The target is chorismate lyase from Microvirgula.

Target sequence: MTSLPDWQSAVPADCAYPDWLSEQGSLTARLLATGHAFAVELQALEATVPRADEAACLGIASDSVVLMRQVRLTLDGVAVIAARSLSADDGWRAVLDRGGRSLGYSLFGDDNDILRGPLEYATLSAGQALHPGDGPSLFARRSSFVRHGGRLLVQEVFLPALTGFLP

Starting minibinder sequence: MSFFLFAFQIFMQGMEPDEAIFYVFKIFESGYKPRGMSEEEWREFKREVREEAPDFKRMSFEEKRELFLRLFKKYYPEEYEELLRRR

Co-folded model of the target and the binder:
Amino acid sequence: MTSLPDWQSAVPADCAYPDWLSEQGSLTARLLATGHAFAVELQALEATVPRADEAACLGIASDSVVLMRQVRLTLDGVAVIAARSLSADDGWRAVLDRGGRSLGYSLFGDDNDILRGPLEYATLSAGQALHPGDGPSLFARRSSFVRHGGRLLVQEVFLPALTGFLP
Amino acid sequence: MSFFLFAFQIFMQGMEPDEAIFYVFKIFESGYKPRGMSEEEWREFKREVREEAPDFKRMSFEEKRELFLRLFKKYYPEEYEELLRRR
């Protein structure tokens, strides 16, 4: 049984890049501002059943089916963020179906009645959900977005290579 | 390197032009100077936006897009034409 992340409201005290982890605006914009070549690599776009922590955050039954989008954000071809986004809402499915386009463009556009919930954080050990496999503990964050009553959950894991690109 | 050329580099790497313009303005609004841009270039760009768009923070994305394209054409007409050809 894979253990679930322990989501907390405070940025972990041992995070060396708290301003990046707690970025309230566009993480994509921060990545672009590094001046390195940015890309979104689509890893999966599929129907799935959420983890219990995901279902709780979305306010849906644990056996619900969601559309899930998994991407890697890269700088100079190196993955620095792994992002898992999911929703059961038809309106949000259209946003998730954008392929390699970043979600930030859709989320922070002009004419959206979008309410963003607070960021929550987790430190992931190898073997926990969201952790990409072996290796050191990693920081992750999540937040939800509500539009017309439908909810989108976005979860972002900050990968080890990111530290080599920080100013 | 000017802010317009920074945005153009993002476009040339495969991002849709409107998306690139969107993120360039998000960077501007955040106050994070792009790496590779001098402090003088950053200050000049901020001044020009203030002069051309005193209501910048209230502008829609479409208005910001039109501002960007107008200034881009003015200062970098060859790169502007390349942007149009890739659309």
């Amino acid at each position: 049984m894979t253990s679930l992340p322990d989501w907390q409201s405070a940025v972990p005290a041992d995070c060396a890049y708290p301003d990046w982890l707690s970025e309230q605006g566009s993480l994509t914009a921060r990545l672009l501002a590094t001046g390195h070549a940015f890309a979104v690599e689509l890893q999966a776009l599929e129907a799935t059943v959420p983890r219990a922590d995901e279902a709780a955050c979305l306010g849906i039954a644990s056996d619900s089916v969601v559309l899930m989008r998994q991407v890697r954000l890269t700088l100079d071809g190196v993955a620095v963020i792994a992002a898992r986004s999911l929703s059961a809402d038809d309106g949000w499915r259209a946003v998730l179906d954008r392929g390699g386009r970043s979600l930030g463009y859709s989320l922070f556009g002009d004419d959206n009645d979008i309410l963003r919930g607070p960021l929550e954080y987790a430190t992931l050990s190898a073997g926990q959900a969201l952790h990409p496999g072996d290796g050191p503990s990693l920081f992750a964050r999540r937040s939800s977005f509500v539009r017309h009553g439908g909810r989108l959950l976005v979860q972002e894991v900050f990968l080890p290579a990111l530290t080599g690109f920080l100013p | 390197m000017s802010f317009f050329l920074f945005a153009f580099q993002i476009f040339m790497q495969g991002m849709e032009p409107d998306e690139a313009i969107f993120y360039v303005f998000k960077i501007f609004e955040s106050g994070y100077k792009p790496r590779g841009m001098s402090e003088e270039e950053w200050r000049e760009f901020k001044r020009e936006v203030r002069e051309e768009a005193p209501d910048f923070k209230r502008m829609s994305f479409e208005e910001k897009r039109e501002l960007f394209l107008r200034l881009f054409k003015k200062y970098y007409p060859e790169e502007y034409e390349e942007l149009l050809r890739r659309r």

Every structure and every effect on binding described here is a computational prediction, not a measurement.

The first candidate changes the binder's phenylalanine 3 to methionine, and it scores far above the starting design. Position 3 lies in the first helix, and neither the aromatic ring nor the more flexible methionine makes a lasting contact with the target. The effect may be indirect, perhaps through the way the helix settles against the rest of the binder, but the contacts do not explain it. This candidate becomes the current lead, and Met3 is carried forward.

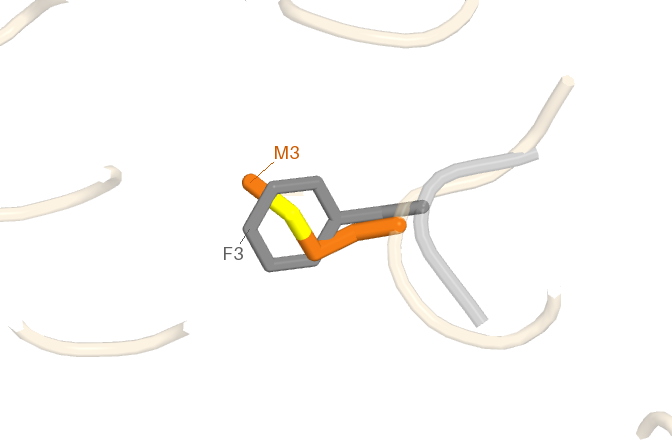
Phenylalanine 3 to methionine, with the old side chain in gray and the new one in orange; target residues are blue in close-ups, but none is near enough to appear here. The close-ups each come from a single predicted structure, whose polar contacts are dashed; only those that persist from model to model count as bonds in the text.

Mutating glutamine 9 to lysine, also in the first helix, leaves predicted affinity essentially unchanged. Gln9 only grazes the target's Gly35, whereas lysine donates a hydrogen bond to that residue's backbone. Such a bond may gain little because it replaces bonds to water and restrains a flexible side chain. The current lead keeps Gln9.

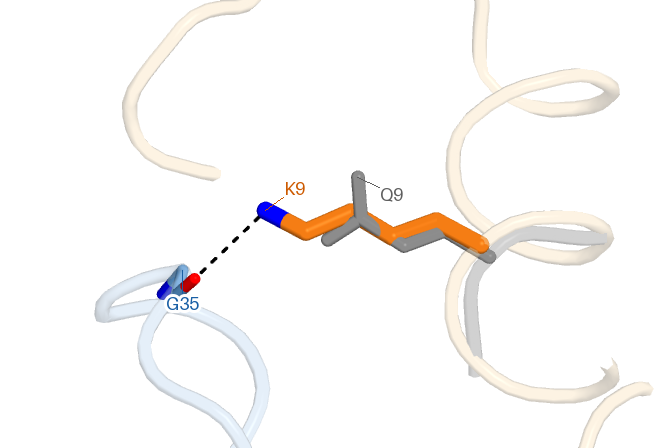
Glutamine 9 to lysine, shown with the target's Gly35.

In the second helix, changing tyrosine 23 to leucine is predicted to impair binding severely. Tyr23 rests against the target's Thr28, Ala29, Leu32, Ser102 and Gly104, and forms hydrogen bonds with Ser102 and the backbone of Tyr105. Leucine retains only the contacts with Thr28 and Leu32. Elsewhere, the binder's Met15 loses touch with target Leu32, and its Ile27 with target Ala33. The site appears to need both a broad ring to cover nonpolar surface and a hydroxyl to meet polar groups, and leucine offers neither. Tyr23 stays.

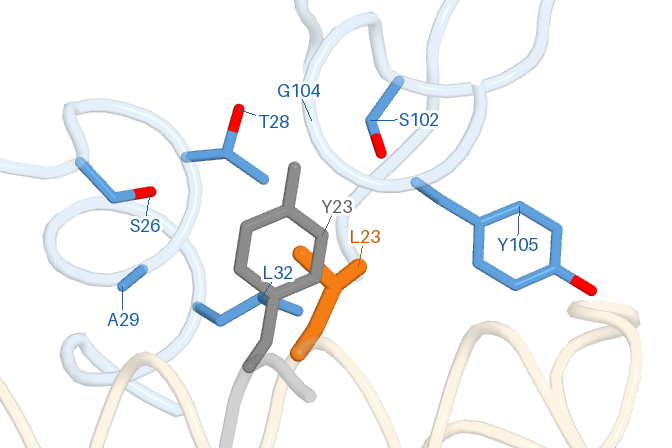
Tyrosine 23 to leucine, among target residues including Thr28, Ala29, Leu32, Ser102, Gly104 and Tyr105.

Predicted affinity decreases when the next candidate changes glutamate 19 to glutamine. From the second helix, Glu19 hydrogen-bonds to both the side chain and the backbone of the target's Ser102 while leaning on Tyr105. Glutamine preserves the Tyr105 contact but loses the bonds. The binder's Phe22 also parts from target Gly104, and new packing and a backbone hydrogen bond from binder Lys26 to target Phe108 do not make up the difference. Since glutamate and glutamine are nearly the same size, the charged carboxylate, a stronger hydrogen bond acceptor, is probably what matters. The mutation is dropped.

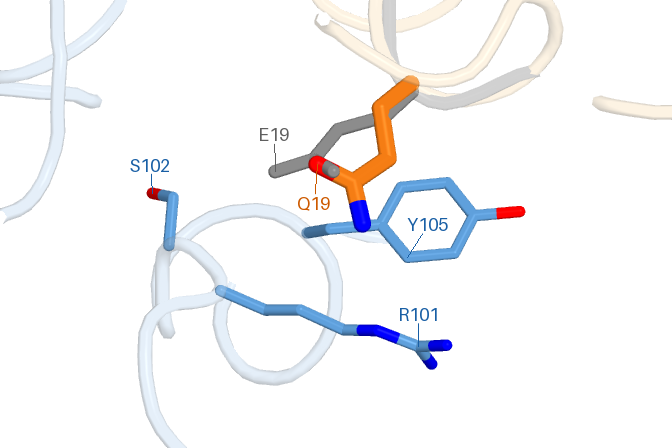
Glutamate 19 to glutamine, with the target's Arg101, Ser102 and Tyr105.

A candidate that converts isoleucine 10 to leucine scores below the current lead. Either side chain reaches from the first helix to the target's Leu32, so the visible differences lie elsewhere. The binder's Phe6 gains a contact with that same leucine, its Glu19 loses the bond to the backbone of target Ser102, and its Phe22 leaves target Gly109. Moving the branch point of a side chain may be enough to shift how the helices sit, even when size and hydrophobicity are conserved. Ile10 is retained.

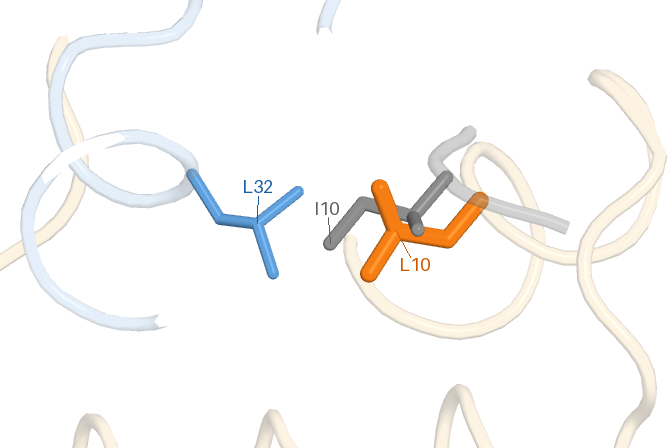
Isoleucine 10 to leucine, beside the target's Leu32.

Shortening isoleucine 27 to valine in the second helix makes no appreciable difference to predicted binding. Ile27 touches the target's Ala29 and Ala33. Valine reaches only Ala29, while the binder's Phe6 picks up a contact with target Leu32. A smaller branched, nonpolar side chain seems adequate against these alanines, but it brings no advantage, and the current lead is unchanged.

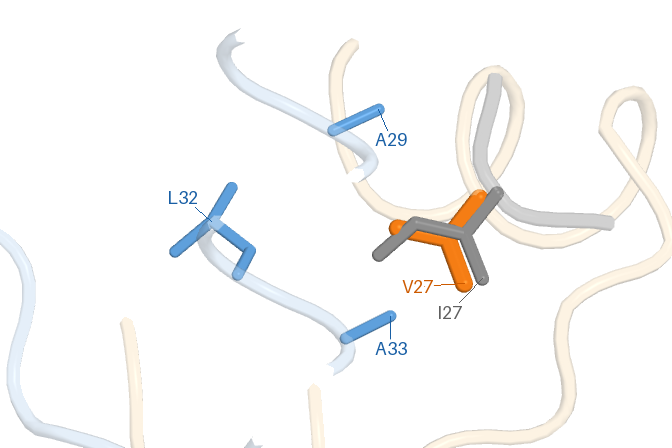
Isoleucine 27 to valine, with the target's Ala29, Leu32 and Ala33.

The mutation of glutamate 16 to valine, in the loop between the first two helices, is predicted to impair binding. Glu16 lies against the target's Arg101 and forms a salt bridge with it. Valine, short and uncharged, has no persistent contact with the target, and the binder's Glu19 also loses its bond to the backbone of target Ser102. Removing the charge pair is the likely cost, so Glu16 remains.

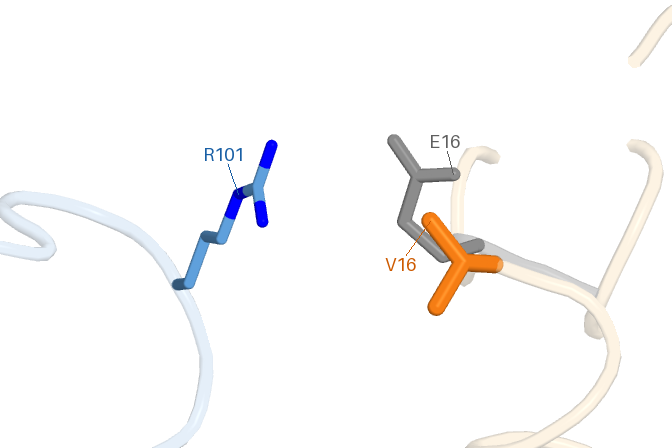
Glutamate 16 to valine, near the target's Arg101.

Changing isoleucine 27 to arginine gives a candidate that scores far below the current lead. Isoleucine covers the methyl groups of the target's Ala29 and Ala33, but with arginine the binder cannot be placed reliably, so there are no new contacts to interpret. Given that valine is tolerated, a reasonable inference is that this small nonpolar patch cannot accommodate a long, charged side chain. The candidate is set aside.

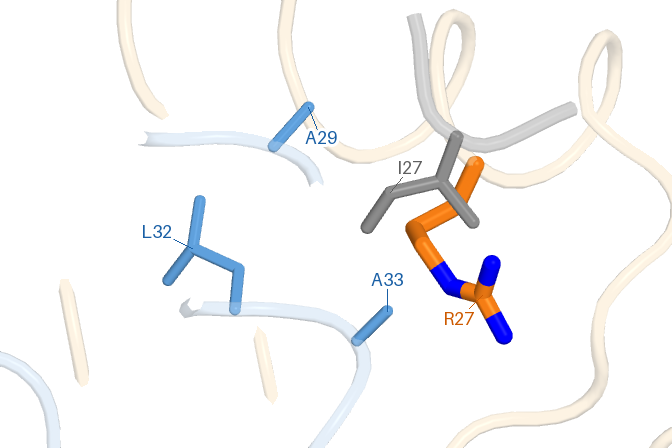
Isoleucine 27 to arginine, shown with Ala29, Leu32 and Ala33 of the target.

With the mutation of lysine 26 to valine, in the second helix, predicted affinity holds about level. Lys26 merely brushes the target's Ala29, and valine sits more closely against it, but the neighboring binder residue Ile27 loses contact with target Ala33. One small nonpolar gain may simply offset a similar loss. The current lead keeps its lysine.

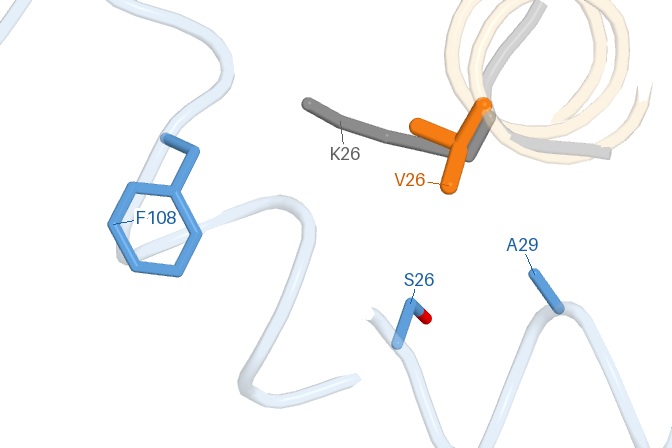
Lysine 26 to valine, with the target's Ser26, Ala29 and Phe108.

In the loop after the second helix, mutating proline 34 to leucine sharply decreases predicted affinity. Proline makes only glancing contact with the target's Ala33, whereas leucine presses against it. The binder's Phe6 also gains a contact with target Leu32, although its Glu19 loses the bond to the backbone of target Ser102. These changes hardly account for so large a drop. Proline restricts the backbone and may hold this loop in a useful shape, which added nonpolar contact would not replace. Pro34 is kept.

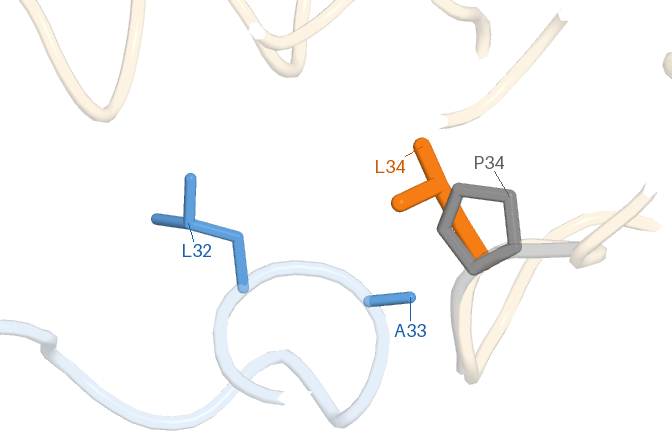
Proline 34 to leucine, next to the target's Leu32 and Ala33.

Another candidate takes glutamate 16 to tyrosine and scores below the current lead. Tyrosine still lies against the target's Arg101, but it cannot form the salt bridge, and the binder's Glu19 loses a hydrogen bond to target Ser102. Valine and tyrosine differ greatly in size, yet both are neutral and both fare worse, which suggests that this loop position contributes through its negative charge. Glutamate again stays.

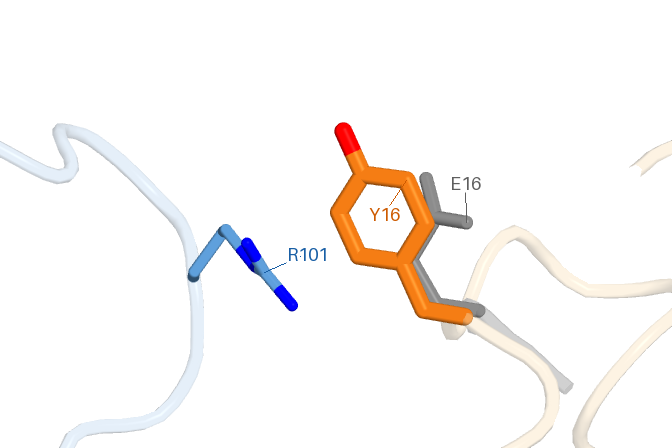
Glutamate 16 to tyrosine, alongside the target's Arg101.

Mutating phenylalanine 22 to tyrosine is predicted neither to improve nor to impair binding noticeably. From the second helix, Phe22 contacts the target's Gly104, Tyr105, Phe108 and Gly109. Tyrosine gives up Gly109, keeps the others and adds a hydrogen bond to the Gly104 backbone, while the binder's Phe6 meets target Leu32. The shared aromatic ring probably does most of the work, with the hydroxyl roughly repaying the cost of taking it out of water. The mutation is not adopted.

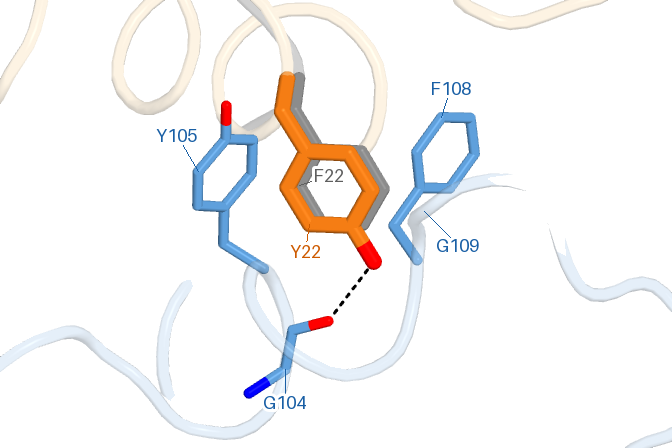
Phenylalanine 22 to tyrosine, with the target's Gly104, Tyr105, Phe108 and Gly109.

The change of methionine 15 to isoleucine brings a large decrease in predicted affinity. Met15 extends from the loop after the first helix to nestle against the target's Leu32 and Phe38, and isoleucine scarcely reaches either. The binder's Gln13 gains a hydrogen bond to the backbone of target Phe38, but its Glu19 loses one to target Ser102. Methionine and isoleucine are both hydrophobic, so the difference probably lies in shape: methionine is long and pliable, while isoleucine carries its bulk close to the backbone. Met15 stays in place.

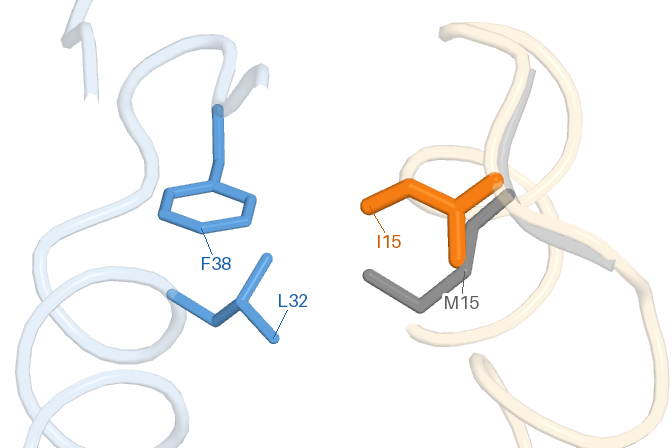
Methionine 15 to isoleucine, with the target's Leu32 and Phe38.

A candidate changing lysine 73 to arginine scores on a par with the current lead. At this position in the fourth helix, neither residue engages the target consistently. Exchanging one positive side chain for another outside the interface would be expected to matter little, and Lys73 is retained.

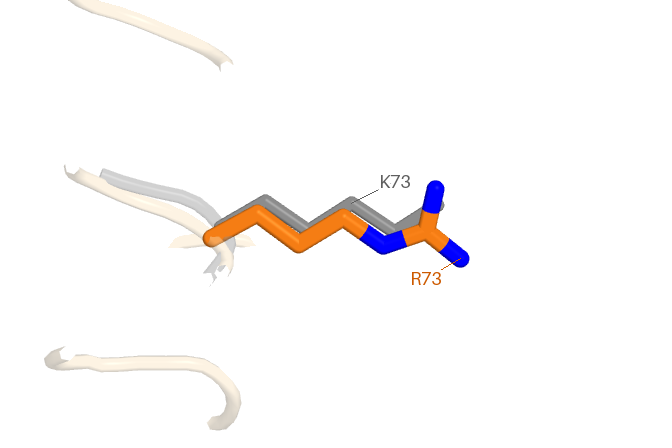
Lysine 73 to arginine, with no target residue near enough to be drawn.

Mutating serine 30 to glycine, in the second helix, is predicted to improve binding. Neither residue has a stable contact with the target, but the nearby binder residue Tyr32 now rests against target Ala29. Removing the side chain may give the following loop room or freedom to settle, although that is only an inference. The binder's Glu19 loses its bond to the backbone of target Ser102 here too, so that loss need not by itself mean a poorer candidate. Gly30 is carried forward in the new current lead.

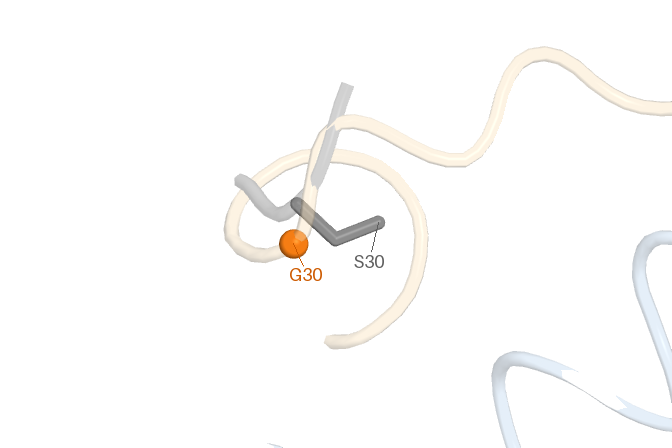
Serine 30 to glycine, with no target residue close enough to show.

The best design overall combines phenylalanine 3 to methionine with serine 30 to glycine. It scores far above the starting design, and its interface is predicted with confidence.

Final sequence: MSMFLFAFQIFMQGMEPDEAIFYVFKIFEGGYKPRGMSEEEWREFKREVREEAPDFKRMSFEEKRELFLRLFKKYYPEEYEELLRRR

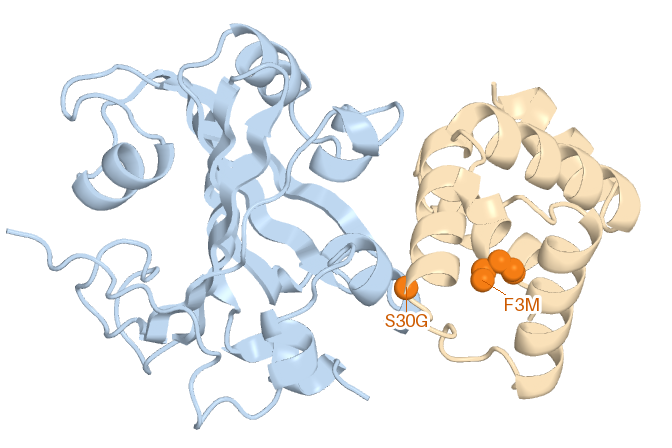
The whole final complex, with the target in pale blue, the binder in pale orange and the changed residues, Met3 and Gly30, as orange spheres.

The predictions favor a binder that covers the nonpolar face of the target helix bearing Ala29, Leu32 and Ala33 while also engaging the stretch from Arg101 to Tyr105. Binder Tyr23 bridges these regions, apparently using both ring and hydroxyl. Around it, the binder does best with a long, flexible methionine at 15, isoleucine at 10 and a compact nonpolar residue, isoleucine or valine, at 27. Either phenylalanine or tyrosine serves at 22. Glutamate is favored at 19, where it hydrogen-bonds to target Ser102, and at 16, although the salt bridge to target Arg101 is not among the final design's persistent contacts.

In the final model, binder Lys26 also pairs with target Asp111, though valine was tolerated there in an earlier lead. Binder Gln13 touches target Ala37, binder Tyr32 hydrogen-bonds to target Glu23, and the backbone of binder Arg35 bonds to that of target Ala33, but these positions remain untested.

The predictions disfavor leucine at binder position 23, neutral replacements at 16 or 19, arginine at 27, and even the conservative-looking swaps to leucine at 10 and isoleucine at 15. Extra hydrogen bonds from 9 or 22 bring no clear predicted gain. Residues with little or no target contact deserve as much care as the interface itself: the predictions favor keeping proline at 34 and placing methionine at 3 and glycine at 30, possibly because they shape how the binder presents its contacting side chains.